Q: The target is a reverse transcriptase zinc-binding domain-containing protein from Brassica.

Target sequence: MAESRNHLFFECPYSWNVWTEIAAKCNLSPNQSWDQILLDLQALRCCRPQKLLSILACQCVIYLLWTERNNRLHRQIFRPPDSVTSSVSGTIRSKIAALRDQPRLSSSMFAIWLA

Starting antibody Fv, numbered sequentially along each chain: VH: QVQLKESGPGLVAPSQSLSITCTVSGFSLTSYNVHWVRQPPGKGLEWLGVIKSDGDTYYNSALMSRVSISKDNSKSQVFLKMKSLQTDDTAMYYCARAGDPYYESFGLFDYWGQGTSVTVSS VL: QAVVTQESALTTSPGETVTLTCRSSTGAITDLDLVNWVQEKPDHLFTGLIGGTSNRLPGVPARFSGSLIGDKAALTITGAQTEDEAIYFCALAIDENLVFGGGTKLTVL

Here is the predicted structure of the unmutated complex.
Amino acid sequence: MAESRNHLFFECPYSWNVWTEIAAKCNLSPNQSWDQILLDLQALRCCRPQKLLSILACQCVIYLLWTERNNRLHRQIFRPPDSVTSSVSGTIRSKIAALRDQPRLSSSMFAIWLA
Amino acid sequence: QVQLKESGPGLVAPSQSLSITCTVSGFSLTSYNVHWVRQPPGKGLEWLGVIKSDGDTYYNSALMSRVSISKDNSKSQVFLKMKSLQTDDTAMYYCARAGDPYYESFGLFDYWGQGTSVTVSS
Amino acid sequence: QAVVTQESALTTSPGETVTLTCRSSTGAITDLDLVNWVQEKPDHLFTGLIGGTSNRLPGVPARFSGSLIGDKAALTITGAQTEDEAIYFCALAIDENLVFGGGTKLTVL
């Protein structure tokens, strides 16, 4: 029941709008299949900074979509997709900056983010 | 055909503000990031900042208190504003488009405008 | 204050192979870095050449290639042509800033 309702939310146009915007910012091809996205992440042959950014972006999107779903269910709070996308973008930026023990990796991920 | 063209005031007095407009064609500002770069006379290039396709902005940390970038997607225009100009802000100012996200080239500065000259002088 | 250093000037001849280098004051440039190369021709004509250290941008002639050599990034022109006379800049990200090198003036005689 709850699992089935979560699948409907994660596969709805709202969720794909958020993913598509974030994927574009990370230089990823847009894809509207979570199964294919996971396969693409597993098969990434790109440089390590792009691979890590892609994985990070996917984790951030899933987490913030899950948070939005819970807010709708339990608090009756609705955010437009642009608001969630902005929160995801800010979270990604903060996590890149938090890699200060690996400043070259952090800088490379930042360059991809700005490309 | 991708094109960018800068338009600015030419001459600005010290302590005044600068406004430059980058007018683009051949691509959508909702799909590409646009950078601002300057080149002082006889010197190298200095990155000023970027506006991303979604409107988020990032700035050179040395200049961020004085630099603001915005855009109007419907008019295909990107705007650079700088405050408190001094004579060492004299430079050629350029806008540059980043790469196509689908090609994964990781290009930051693929296409450039011809630049606009700004002189800060009393 | 990160500094990106390039040769100030190099001279080559048509048909020769020439290599320009790019060094960071913050340490070795490695396969984790994503170096861009940009060409400036006379009258402020700027064009992107290389992204991601080795990825030739669309429309860039095949004689241009990017690589790593030791602790530096490198731009190699294989079979230089007279129209390749230009100033070449590298750029990379350092501490959430995009930093350009000082530029190399390439003369083709």

A: Every structure and outcome discussed here comes from computation, and none from experiment.

Q: What does light L32Y do?

A: The starting design has no reliably placed complex, so light L32, in CDR-L1, has no assignable contacts. The modelled interface is essentially unchanged. The variant's placement is uncertain too, and the start remains the working design.

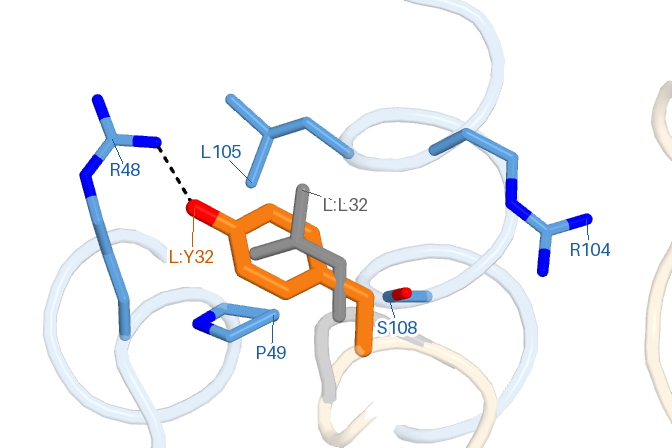
Light L32Y near target R48, P49 and S108, with the old side chain gray, the new one orange and target residues blue. Here and below, any dashes link polar atoms that lie close in one sampled model; the text follows the consensus of the predictions, so the two can differ.

Q: And light D33Y, next door?

A: The aspartate's partners are likewise unknown. The replacement is computed to be unfavorable and is dropped, with no dependable structure to explain why.

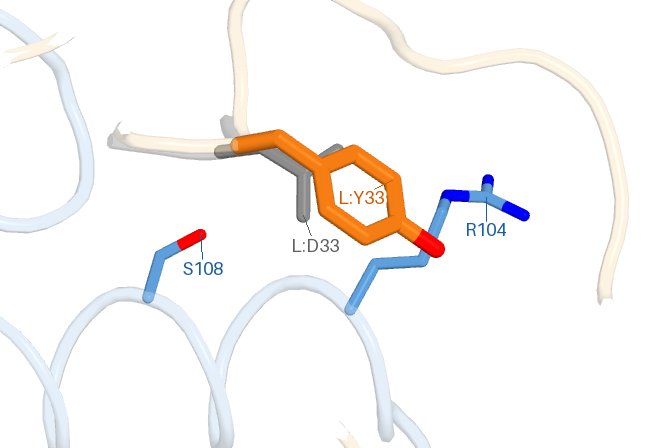
Light D33Y with target R104 and S108.

Q: What about heavy Y58R/light D33Q?

A: Neither heavy Y58, in CDR-H2, nor light D33 has defined contacts in the start. The modelled interface deteriorates. Placement stays unresolved, and neither replacement can be blamed alone.

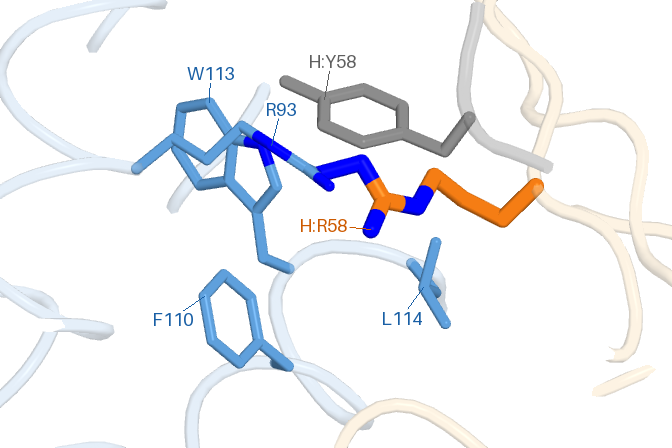
Heavy Y58R with target R93, F110, W113 and L114.

Q: How does heavy E104R fare?

A: It reverses the charge of a CDR-H3 glutamate whose contacts are undefined. The modelled interface improves, and this becomes the working design. The antibody now takes a definite position, with heavy R104 against target N27. Either losing the negative charge or gaining a longer side chain could be what helps.

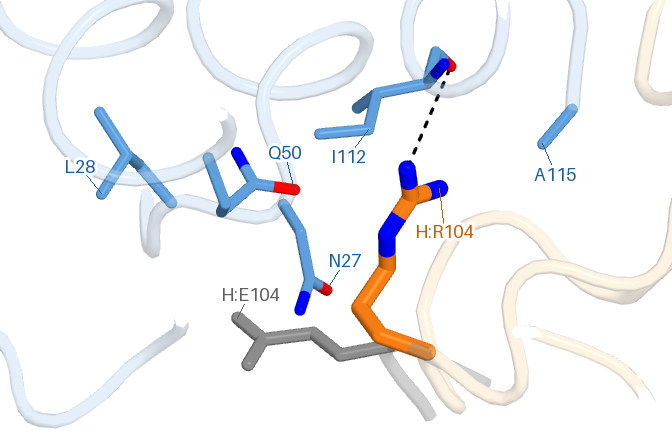
Heavy E104R with target N27, L28 and Q50.

Q: What happens with heavy G107P/light L98I?

A: Heavy G107, in CDR-H3, grazes target A115, while light L98, in CDR-L3, rests on target F110. The pair is computed to be about neutral and is not kept. Proline still only grazes, isoleucine has no lasting contact, and heavy L108 shifts from target A115 to A111.

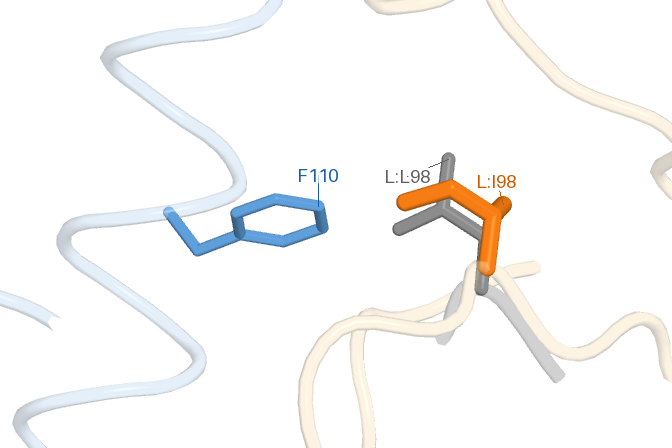
Light L98I beside target F110.

Q: And light N97S?

A: Light N97, in CDR-L3, just brushes target F110. The modelled interface holds level, so the working design stays. Serine brushes the same residue. Heavy D54 gains a hydrogen bond to target S89 and light L34 meets target A111, without evident benefit.

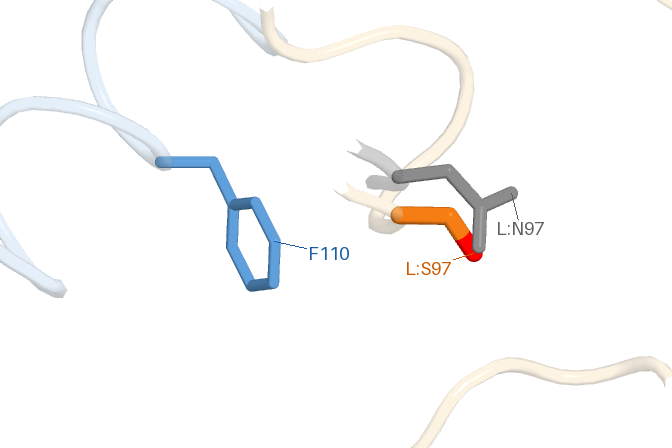
Light N97S beside target F110.

Q: What does heavy P101L/light T30Q do?

A: Heavy P101, in CDR-H3, lightly touches target N27, and light T30, in CDR-L1, skims target R104. The variant is computed to be unfavorable and is discarded. The complex can no longer be placed reliably, which such faint original contacts do not explain.

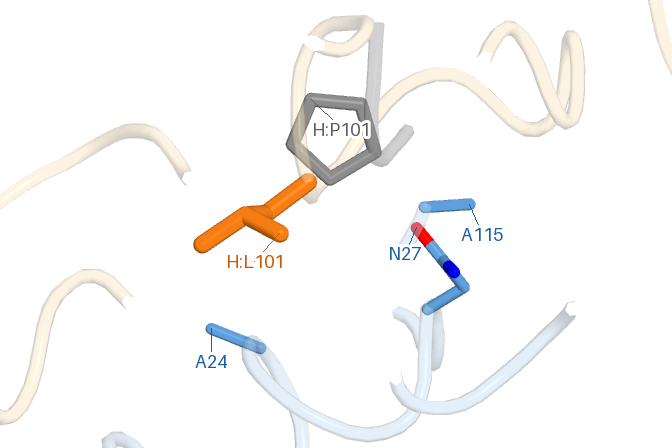
Heavy P101L with target A24, N27 and A115.

Q: What about light L32D?

A: In the working design, this leucine lies against target R48 and P49, and its backbone hydrogen-bonds to target S108. The replacement is computed to be favorable and is carried forward. Aspartate keeps the backbone bond and the R48 packing, and adds a salt bridge to that arginine, the likely source of the gain. Elsewhere, heavy W47 and light L98 meet target L114, while heavy T57 loses its backbone bond to target R93.

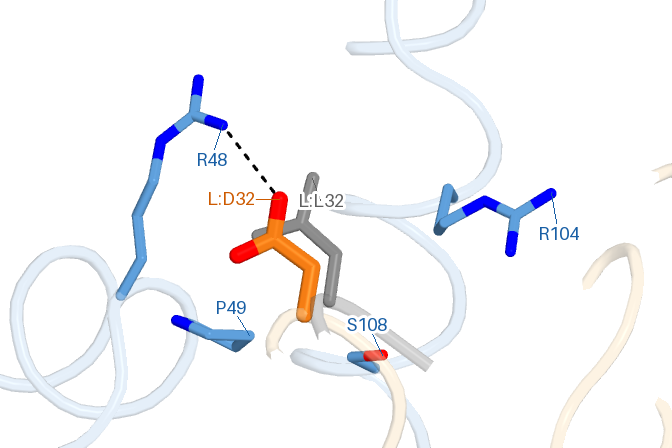
Light L32D with target R48, P49, R104 and S108.

Q: How does heavy Y58D/light G27D compare?

A: Heavy Y58 lies against target R93, F110, W113 and L114 and hydrogen-bonds to W113. Light G27, in CDR-L1, hardly reaches target R104. The modelled interface deteriorates, and the pair is dropped. Heavy D58 forms a salt bridge with target R93 but loses W113, and light D27 stays marginal. Heavy H35 and K52 also lose bonds to the target backbone. A charge pair probably cannot replace the ring's broad contact, although this variant does not isolate that change.

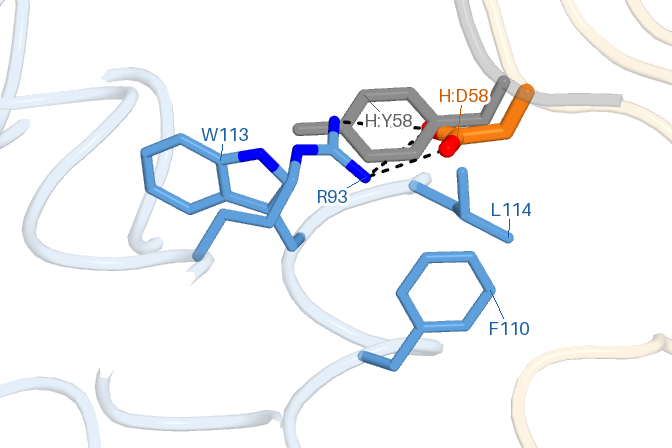
Heavy Y58D with target R93, F110, W113 and L114.

Q: And heavy N33L/Y58R?

A: Heavy N33, in CDR-H1, hydrogen-bonds to the backbone of target L114 and A115, and heavy Y58 has the contacts just described. This variant is computed to be strongly unfavorable and is set aside. No reliable placement remains. Leucine's side chain cannot make those bonds and arginine lacks the aromatic ring, so either or both may be responsible.

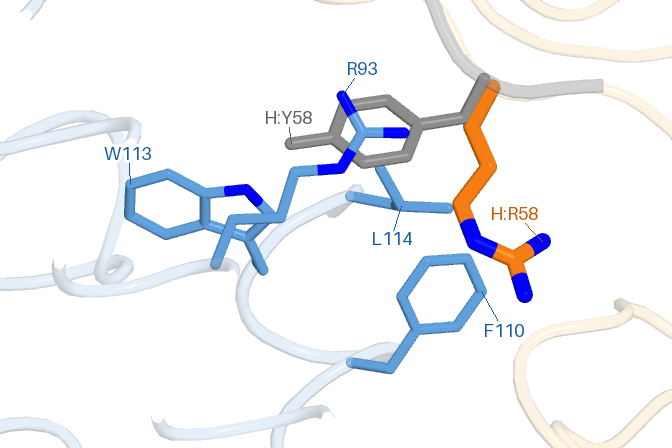
Heavy Y58R, laid onto the earlier design's pose, with target R93, F110, W113 and L114.

Q: What comes of heavy P101R/Y103S?

A: Within CDR-H3, heavy P101 now rests on target A24, and heavy Y103 only brushes target N27. The modelled interface improves, and both join the working design. The new residues make much the same contacts, but heavy Y102 gains packing with target L28, and light E96 forms a salt bridge with target R93. The benefit may be indirect, through a resettled loop, and cannot be assigned to either replacement.

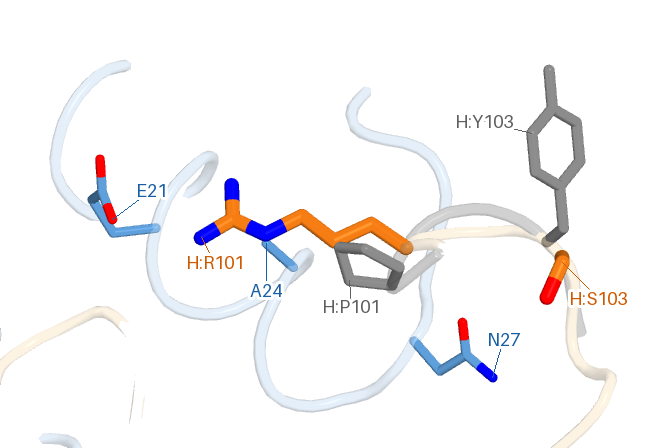
Heavy P101R/Y103S with target E21, A24 and N27.

Q: What about heavy A98K/D110Y?

A: These sit at opposite ends of CDR-H3. Heavy A98 touches target A115, while heavy D110 has no persistent target contact. The modelled interface improves greatly, and the pair is kept. Lysine still touches A115, and tyrosine has no regular partner on the target. Heavy N33 gains packing with target A115, heavy R104 reaches target Q50, and the light A93 backbone bonds to target R104, though heavy L108 leaves target L114. A reshaped loop base is plausible, but the replaced residues' own contacts do not explain so large a gain.

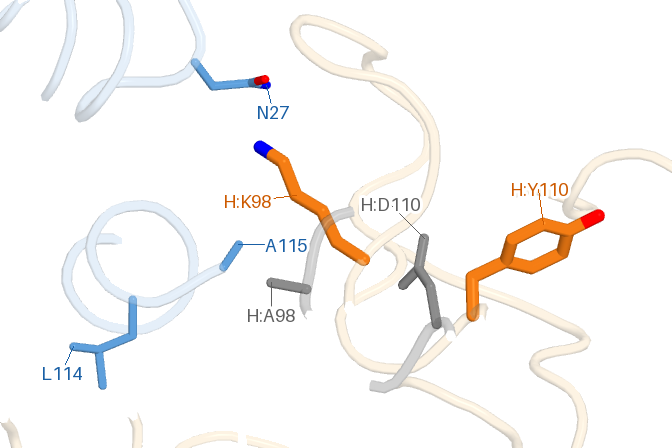
Heavy A98K/D110Y with target N27, L114 and A115.

Q: How does heavy K52L/K98F fare?

A: Heavy K52, in CDR-H2, hydrogen-bonds to the backbone of target W113, and heavy K98 rests on target A115. The pair is computed to be unfavorable, so both lysines stay. Leucine meets target L114 but cannot make the bond, and phenylalanine still touches A115. Some contacts form elsewhere, while packing with target K25, P30 and Q50 is lost. The missing hydrogen bond may matter, though the two effects cannot be separated.

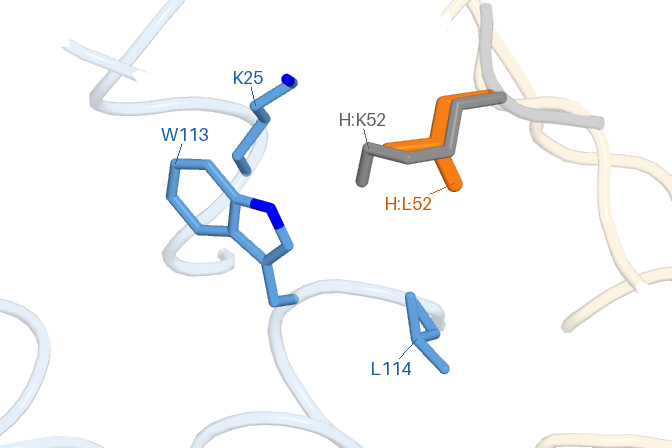
Heavy K52L with target K25, W113 and L114.

Q: What does light A93S do?

A: This CDR-L3 alanine fits against target S107 and A111, with its backbone bonded to target R104. The modelled interface deteriorates, and alanine is retained. Serine forms hydrogen bonds with target S107 but gives up the A111 and R104 contacts. Heavy Y58 also loses its packing with target R93 and its bond to W113, although heavy D56 gains a salt bridge to R93. Accommodating the hydroxyl seems to shift the interface at a net cost.

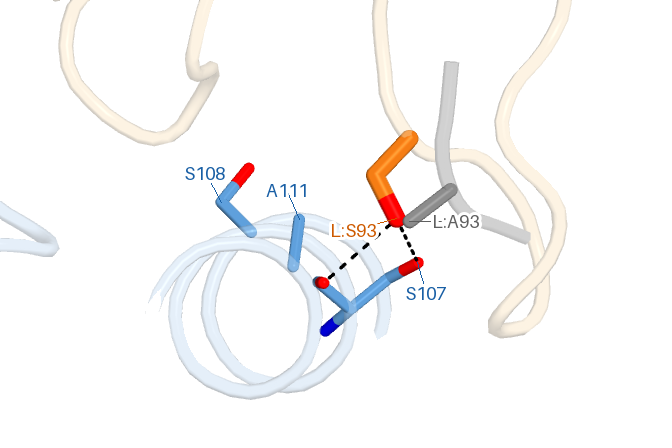
Light A93S with target S107, S108 and A111.

Q: And light D32F?

A: Light D32 contacts target R48, R104 and L105, with the salt bridge to R48 and the backbone bond to S108. The replacement is computed to be unfavorable and is not adopted. Phenylalanine keeps that bond and touches both arginines, but loses the salt bridge and L105. Light L34 and A93 lose backbone bonds, while light A28 gains one. Aspartate outperforms leucine and phenylalanine here, and tyrosine makes no difference in the start, which suggests that charge matters more than bulk.

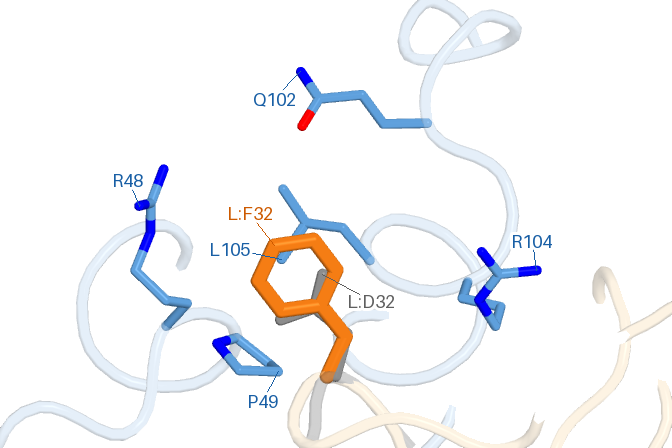
Light D32F with target R48, P49, R104 and L105.

Q: Which design is best overall?

A: It carries heavy A98K/P101R/Y103S/E104R/D110Y and light L32D. Its modelled interface is confidently placed and far better than the start's.

Final sequence: VH: QVQLKESGPGLVAPSQSLSITCTVSGFSLTSYNVHWVRQPPGKGLEWLGVIKSDGDTYYNSALMSRVSISKDNSKSQVFLKMKSLQTDDTAMYYCARKGDRYSRSFGLFYYWGQGTSVTVSS VL: QAVVTQESALTTSPGETVTLTCRSSTGAITDDDLVNWVQEKPDHLFTGLIGGTSNRLPGVPARFSGSLIGDKAALTITGAQTEDEAIYFCALAIDENLVFGGGTKLTVL

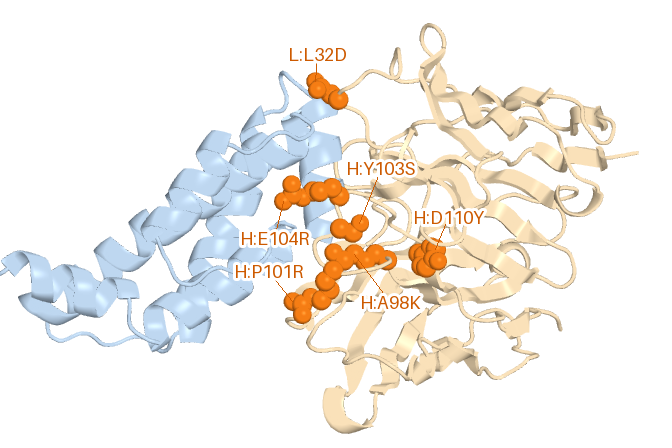
The whole final complex, with the target pale blue, the binder pale orange and side chains that differ from the start as orange spheres.

Q: What does this target want from a binder?

A: The predictions favor acidic side chains facing its basic ones: light D32 with target R48, light D33 with target R104, light E96 with target R93, and heavy D54 with target K25. The support is clearest for light D32.

Around target W113, L114 and A115, they favor aromatic heavy Y58, nonpolar packing from heavy W47, V50 and L108, and hydrogen-bond donors at heavy N33, H35 and K52 that hold the target backbone.

In CDR-H3, heavy Y102 covers target N27 through P30, and heavy F106 lies against target C47, Q50 and I112. Arginine is preferred to glutamate at heavy 104, while heavy R101/S103 and K98/Y110 are supported only as pairs. Light 93 does better as a small, nonpolar alanine.

The predictions argue against hydrophobic bulk at light 32 and serine at light 93. Less certainly, because those replacements come paired with others, they also disfavor a charge at heavy 58 and leucine in place of the donors at heavy 33 and 52.